Engineer: How does a small helical binder cover greasy patches while satisfying the charges and hydrogen-bonding groups around them? That is the problem on this loop-and-helix surface of 2-dehydro-3-deoxyphosphogluconate aldolase from Eubacteriales.

The target sequence is: MQNLSRQETAELILREGLIAIFRHVAEEQLFRTTEVFLQSGITVAEVTLNTSGALELLGKMTQKFGGEMLVGAGTVTTAEGVRQAVEAGARFIVSPTMVPEVIKACQELGVVAVPGALTPTEISQACNLGAEIIKVFPANSLGPSYFKEIRGPLTDVNLAAVGGITLENGGAFLVAGAKVLGVGSSLVSQRLIQQGDWEQLGLLAKQFKALVSGGR

The starting 70-residue minibinder is: MSRSEELYEEFEERMRELARLYRRVYDRNGGGGSPEDEEELLRLYRRAIRAYQEYDEEVEREERRRRRRR

Predicted starting complex, target first:
Amino acid sequence: MQNLSRQETAELILREGLIAIFRHVAEEQLFRTTEVFLQSGITVAEVTLNTSGALELLGKMTQKFGGEMLVGAGTVTTAEGVRQAVEAGARFIVSPTMVPEVIKACQELGVVAVPGALTPTEISQACNLGAEIIKVFPANSLGPSYFKEIRGPLTDVNLAAVGGITLENGGAFLVAGAKVLGVGSSLVSQRLIQQGDWEQLGLLAKQFKALVSGGR
Amino acid sequence: MSRSEELYEEFEERMRELARLYRRVYDRNGGGGSPEDEEELLRLYRRAIRAYQEYDEEVEREERRRRRRR
């Protein structure tokens, strides 16, 4: 996973169709959860930089799992944040909004940018700067119809639906044209992790994997 | 109501405002708005995202406090 080109990294994300989002997770739980996710076929994950100790966690995660899991950094808002995350081993960078200097830093460092953007104009601008995948957040509040509307004028754009995605609604976003689901608490379940219910976490992960693999 | 719950409600309120403006702009014109309408949509959206970021940061602070008490 660590030796992929930027283009190969983007293609892997699009092929897998799922990004597991680790936010507010302690180190011990992160590693055990990652093992369960790998065993369940989930191979793309991000660690949000506003998580306590995020850069250290990112470095340890890439050292331990970077051969099997594509690891990125989320909630990145500055070019310096990009450099720090890439130094720690991140292969893709997710920003909450469209920030041109973040996209440019990703190009300079050879990693994938997944910028947040709302309007067709903003999405087009991000693509012109070199972004191959555009995050639309919060997806559930906007609804699947928003994705259909964007896809009308922008048929070639790869959209990631992030925010409020569940097993129940994820299919509707895929049908509406999302290429990737970014899933946080519905997949990275604090309840199951804190209870140590690794069997149920694995079953949940397999359900999300089947969702993004089914009908593709 | 906890501080993070208050912040999440503010985020939700910002998103409801955005959704109402979106419907006015695109339902009225059959799927297209003026550049001025797009600028207003983006401004509201950025406010909503900032509200979410404040919520997310407060959740992290609350989680750290809970872990220390355990």

Analyst: Every structure and binding outcome here is computed, not measured. Each variant makes replacements in the parent, the best binder so far, and is compared with it.

Engineer: What does p.Tyr22Phe do in helix 1?

Analyst: Predicted affinity holds steady, so the parent stays. The ring still meets target Tyr146 but loses its hydrogen bond to target Glu149. Binder Tyr26 now touches that glutamate, perhaps compensating.

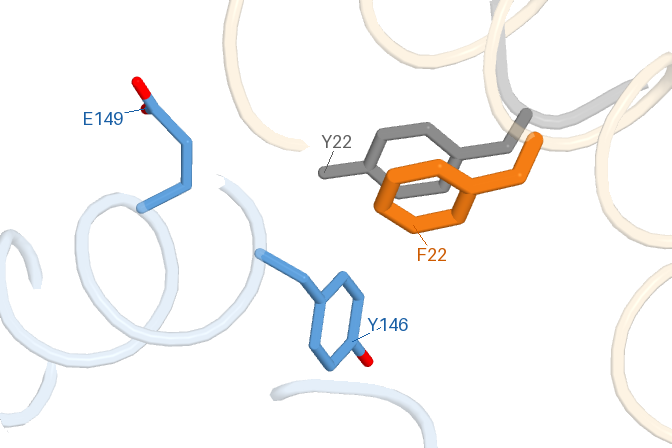
p.Tyr22Phe beside target Tyr146 and Glu149, with the old side chain gray, the new orange and target residues blue. Throughout, dashed lines are the polar contacts of just the one model drawn; some don't hold up in repeat predictions, and the text doesn't count them.

Engineer: And p.Leu42Ala+p.Asp56Tyr+p.Glu60Lys in helix 2?

Analyst: It is inferior by the score, with no reliable placement. In the parent, Leu42 rests on target Thr119 and Glu122, Asp56 pairs with target Arg23, and Glu60 hydrogen-bonds to target His24. Any of those losses could matter.

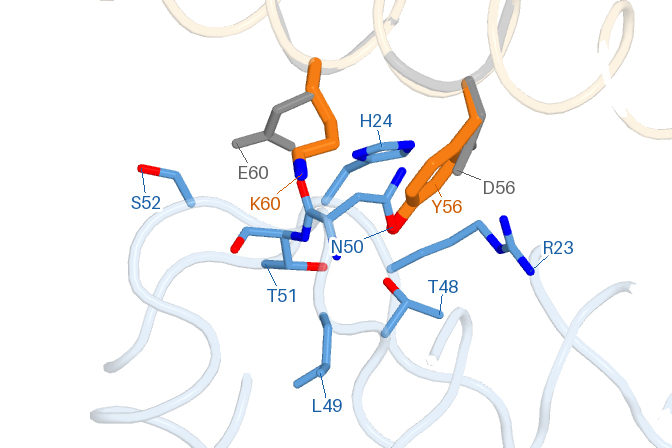
p.Asp56Tyr+p.Glu60Lys, overlaid on the parent's pose, near target Arg23, His24 and Asn50.

Engineer: What about p.Tyr52Phe?

Analyst: The score is essentially unchanged, and the parent stays. Either ring lies against target Phe137, so the hydroxyl seems dispensable.

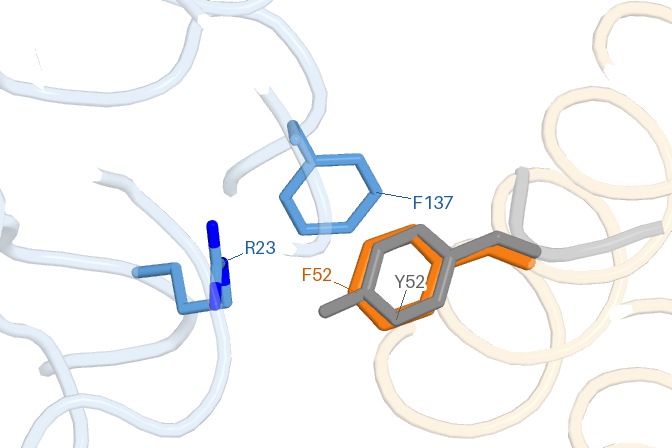
p.Tyr52Phe with target Arg23 and Phe137.

Engineer: And p.Tyr52Ile?

Analyst: Predicted affinity decreases, and the docking becomes uncertain. Since phenylalanine is tolerated, target Phe137 probably favors a flat ring here over a shorter, branched chain.

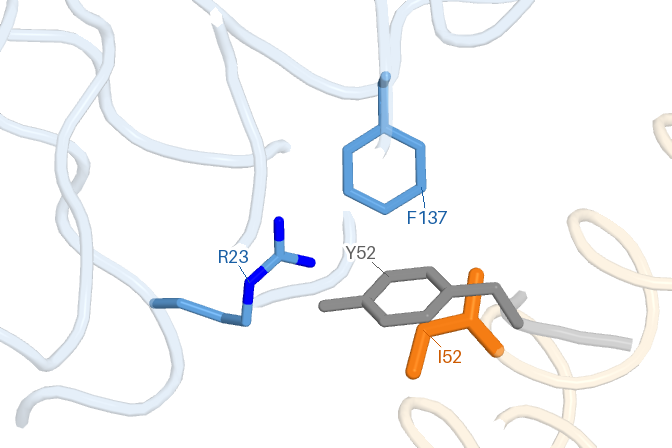
p.Tyr52Ile with target Arg23 and Phe137.

Engineer: How does p.Gln53Ile fare?

Analyst: Predicted affinity increases, making this the parent. Glutamine only grazes target Thr77 and Pro96, whereas isoleucine settles against the proline, plausibly a better match for its nonpolar ring. Binder Leu42 also gains contact with target Leu118.

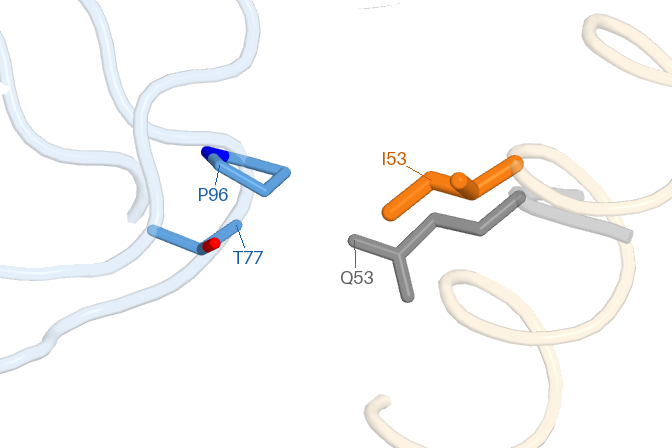
p.Gln53Ile with target Thr77 and Pro96.

Engineer: What comes of p.Glu38Asp+p.Leu42Trp+p.Ile49Ser?

Analyst: It is far inferior by the score and finds no convincing pose. Shortening Glu38 may break its hydrogen bond to target Thr119, tryptophan may crowd target Leu118, and serine offers little to replace Ile49 against target Pro96 and Phe137.

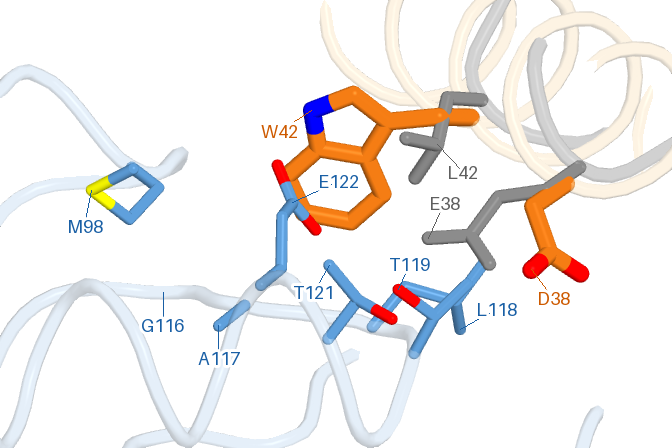
p.Glu38Asp+p.Leu42Trp, overlaid on the parent's pose, near target Leu118, Thr119 and Glu122.

Engineer: And p.Leu42Asn+p.Tyr45Lys+p.Ile49Phe?

Analyst: Predicted affinity decreases, and the binder shifts. Lys45 forms a salt bridge with target Glu122 but gives up tyrosine's contacts with target Leu118 and Phe137. Asn42 disengages, and Phe49 keeps target Pro96 while losing Phe137. The new charge pair apparently cannot offset the lost packing.

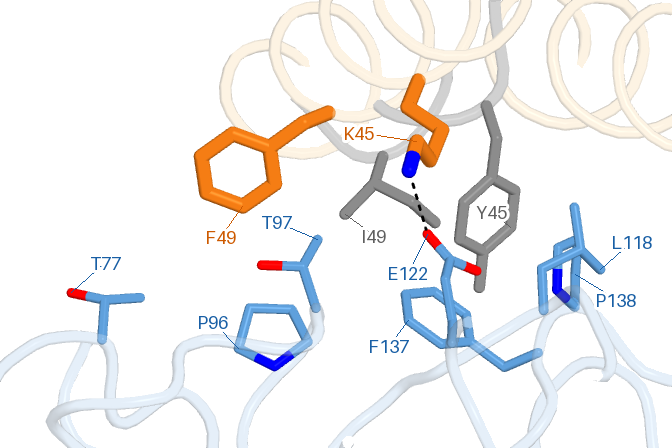
p.Tyr45Lys+p.Ile49Phe among target Pro96, Leu118, Glu122 and Phe137.

Engineer: What happens with p.Phe11Met+p.Met15Glu+p.Asp56Thr?

Analyst: Predicted affinity decreases sharply, leaving no dependable pose. Binder Phe11 and Met15 both cover target Pro138, which now faces the loss of a ring and the arrival of a charge. Threonine also cannot reproduce Asp56's salt bridge. The blame cannot be assigned.

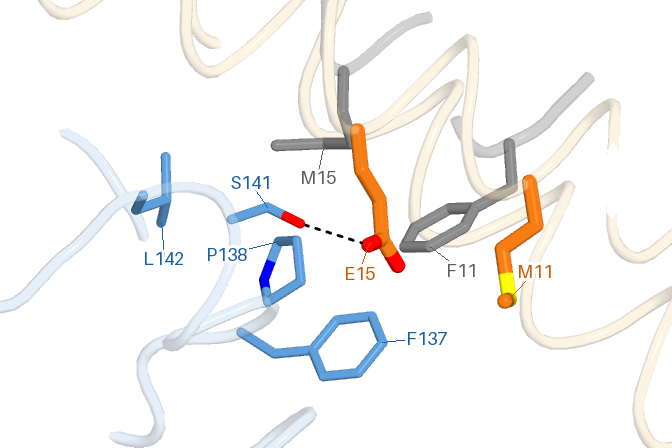
p.Phe11Met+p.Met15Glu near target Pro138, Ser141 and Leu142.

Engineer: How about p.Tyr45His+p.Tyr52Phe+p.Glu60Asp?

Analyst: This variant is superior by the score and becomes the parent. His45 preserves the contact with target Leu118 and the hydrogen bond to target Phe137's backbone. Phe52 adds contact with target Arg23. Asp60 releases target His24 but keeps Thr51, while binder Arg64 reaches target Ser52. Phe52 alone made no difference earlier, and the other replacements are not separated, so the credit is collective.

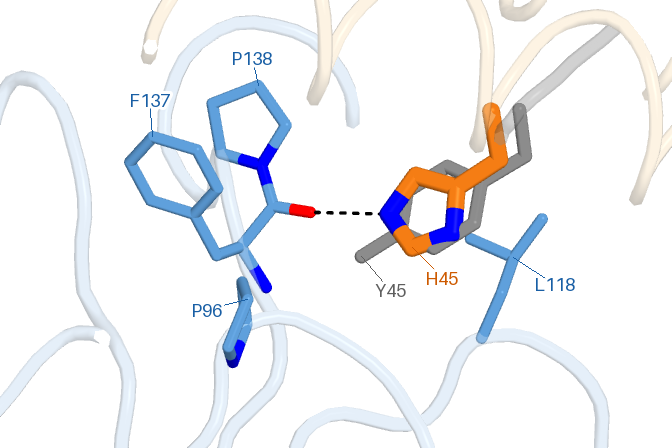
p.Tyr45His with target Leu118, Phe137 and Pro138.

Engineer: What does p.Asp27Phe do in helix 1?

Analyst: Predicted affinity decreases. Aspartate has no lasting target contact, while phenylalanine leans on target Glu149. That glutamate loses its hydrogen bond to binder Tyr22 and its salt bridge to binder Arg23, probably a poor exchange.

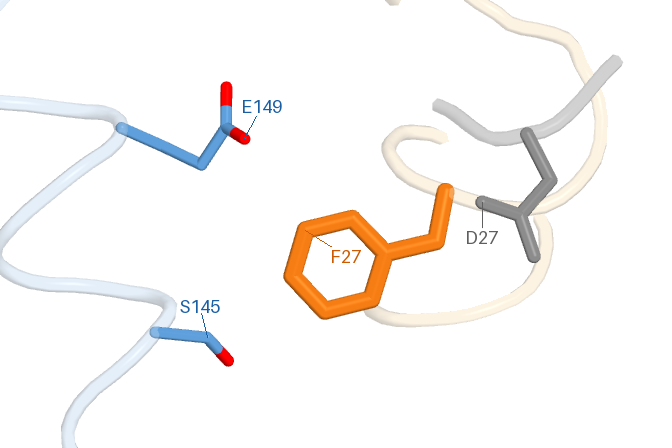
p.Asp27Phe near target Ser145 and Glu149.

Engineer: And p.Leu18Met+p.Tyr22His+p.Arg23Lys?

Analyst: The result is inferior by the score. Met18 adds contact with target Leu142, but His22 lets go of target Glu149, and Lys23 loses arginine's bonds to target Ser145 and Glu149. Keeping the positive charge does not preserve those bonds here.

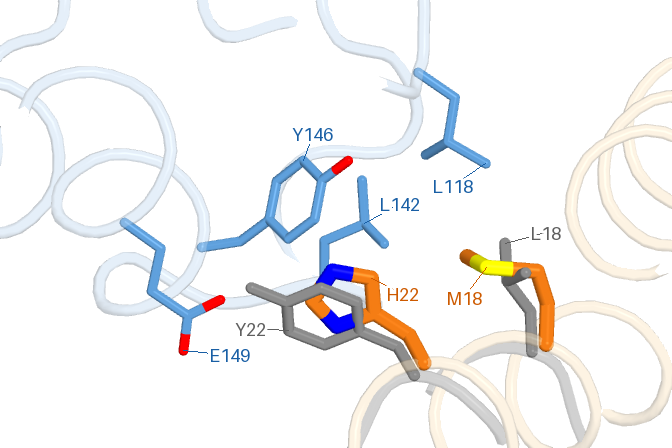
p.Leu18Met+p.Tyr22His with target Leu118, Leu142, Tyr146 and Glu149.

Engineer: Where does p.His45Arg+p.Asp56Glu+p.Arg64Ile land?

Analyst: It is far inferior by the score, with no trustworthy arrangement. Arginine may fit poorly where His45 meets target Leu118 and Phe137. Glutamate may overshoot Asp56's network with target Arg23, His24 and Asn50, and isoleucine lacks Arg64's hydrogen-bonding group for target Ser52.

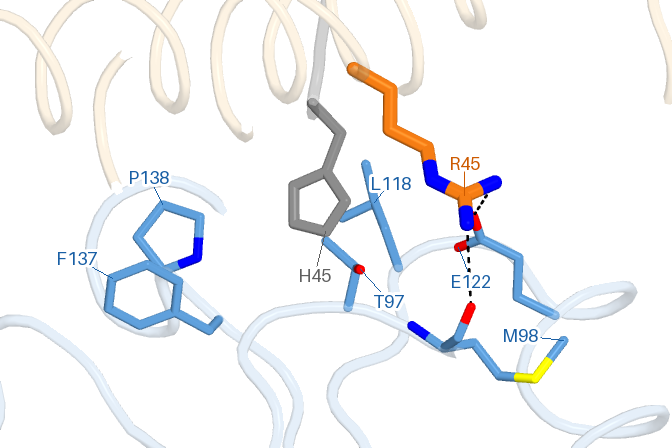
p.His45Arg near target Leu118, Glu122 and Phe137.

Engineer: What about p.Tyr26Trp+p.Glu38Met+p.Ile53Leu?

Analyst: Predicted affinity decreases steeply. Trp26 gains contact with target Glu149, but Met38 forfeits the hydrogen bond to target Thr119. Leu53 only brushes target Thr75 and Pro96, where isoleucine sits snugly, so shape may matter alongside hydrophobicity.

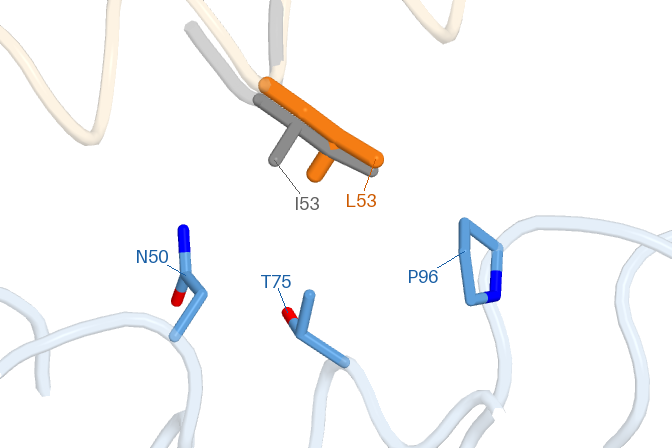
p.Ile53Leu with target Asn50, Thr75 and Pro96.

Engineer: And p.Met15Ala in helix 1?

Analyst: Predicted affinity increases greatly, and this becomes the parent. Methionine lies against target Pro138, Ser141 and Leu142, whereas alanine hardly reaches the surface. Binder Leu18 moves from target Leu118 to Leu142, which binder Tyr22 also meets, and His45 gains target Ala117. Removing bulk may let the neighbors seat better, and alanine also suits a helix.

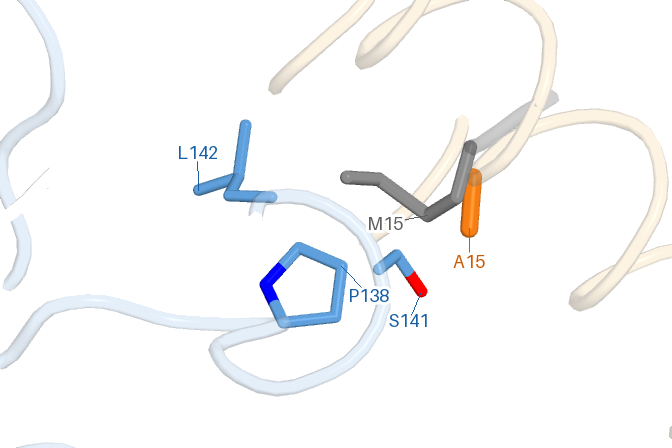
p.Met15Ala with target Pro138, Ser141 and Leu142.

Engineer: How does p.Leu18Lys+p.Tyr26Asp+p.Ile49Asn compare?

Analyst: It is far inferior by the score, and its position is unresolved. Polar groups replace Leu18 against target Leu142 and Ile49 against target Pro96 and Phe137, where burying them is probably costly. Asp26 may also repel target Glu149.

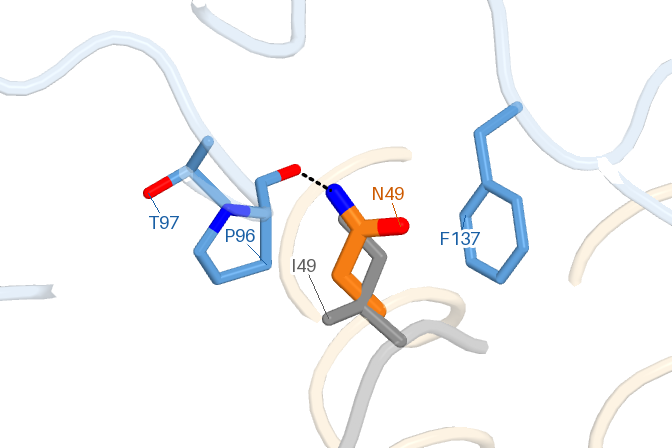
p.Ile49Asn near target Pro96, Thr97 and Phe137.

Engineer: And p.Ala15Lys+p.Leu41Glu+p.Asp60Asn?

Analyst: A large decrease in predicted affinity follows, with no credible pose. Lysine restores bulk at position 15 and adds charge, while glutamate replaces the leucine covering target Leu118 and Thr119. Asparagine neutralizes the side chain beside target Thr51. Their separate effects are unknown.

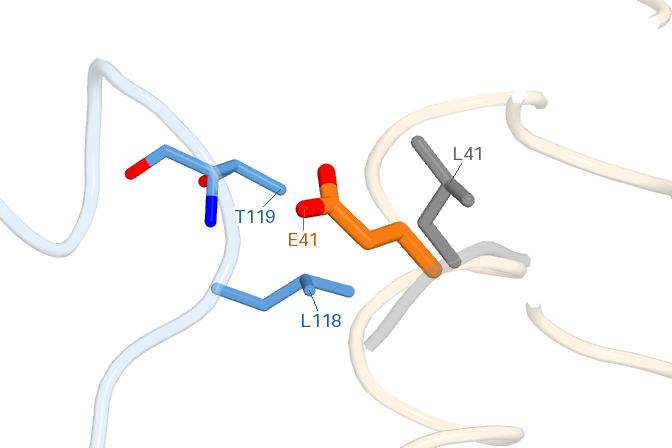
p.Leu41Glu, overlaid on the parent's pose, near target Leu118 and Thr119.

Engineer: What does p.Asp27Phe do on the present parent?

Analyst: This time the score is about level, and the parent stays. Neither side chain holds a target contact, although binder Tyr22 again loses its hydrogen bond to target Glu149. Binder Arg23's salt bridge survives, which may explain the different outcome.

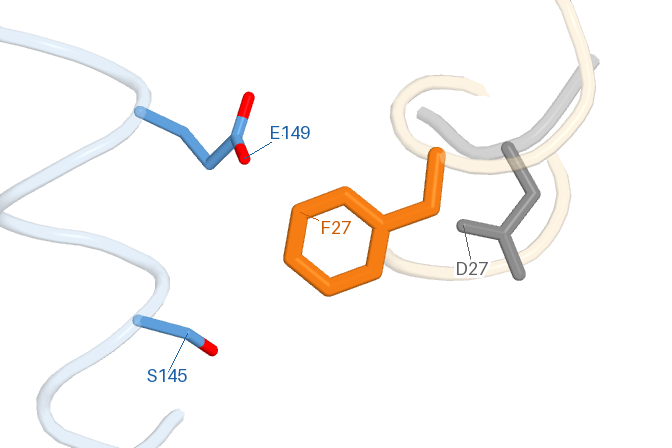
p.Asp27Phe near target Ser145 and Glu149.

Engineer: And p.Ile49Val?

Analyst: Predicted affinity barely moves, so the parent is retained. Valine keeps target Pro96 and Phe137 and adds Thr97, while binder Tyr22 slips off target Leu142. A slightly smaller branched side chain seems sufficient.

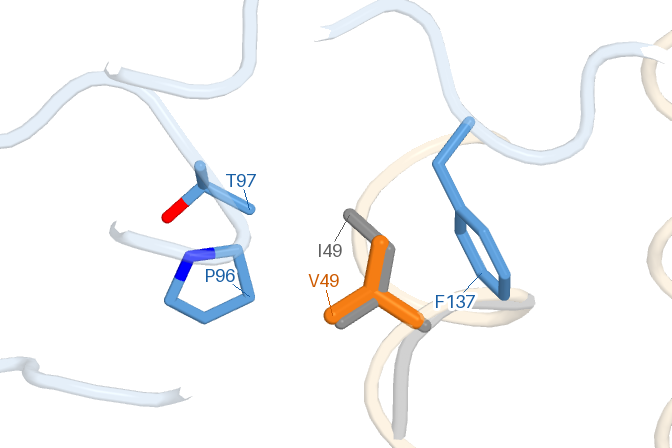
p.Ile49Val with target Pro96, Thr97 and Phe137.

Engineer: Which design is best overall?

Analyst: It is the one carrying p.Met15Ala+p.Tyr45His+p.Tyr52Phe+p.Gln53Ile+p.Glu60Asp, far superior to the start by the score, with a confidently predicted interface.

Its sequence is: MSRSEELYEEFEERARELARLYRRVYDRNGGGGSPEDEEELLRLHRRAIRAFIEYDEEVDREERRRRRRR

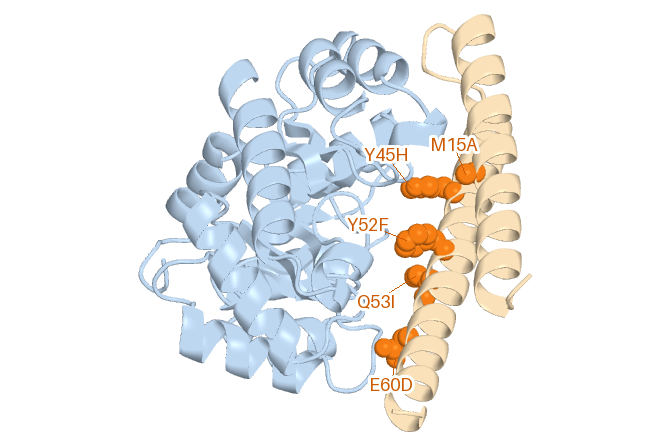
The final complex, target pale blue and binder pale orange, with side chains that differ from the start as orange spheres.

Engineer: What does this target want from a binder?

Analyst: The predictions favor nonpolar cover for target Pro96, Leu118, Phe137, Pro138 and Leu142. The binder supplies Phe11, leucines at 18 and 41, isoleucine or valine at 49, and an aromatic ring at 52. Position 15 does best with small alanine. Isoleucine beats glutamine at 53, although it is not among the final design's main contacts. At 45, histidine or tyrosine can both touch target Leu118 and hydrogen-bond to target Phe137's backbone.

Around that cover, the favored designs keep matched polar pairs: binder Asp56 with target Arg23, His24 and Asn50, binder Glu38 with target Thr119, binder Arg46 with target Glu122, and binder Arg23 with target Glu149. None is replaced alone, so their individual worth is uncertain. The predictions argue against crowding position 15, losing the ring at 52, putting charges on the nonpolar patches, and trading established polar pairs for extra surface contact.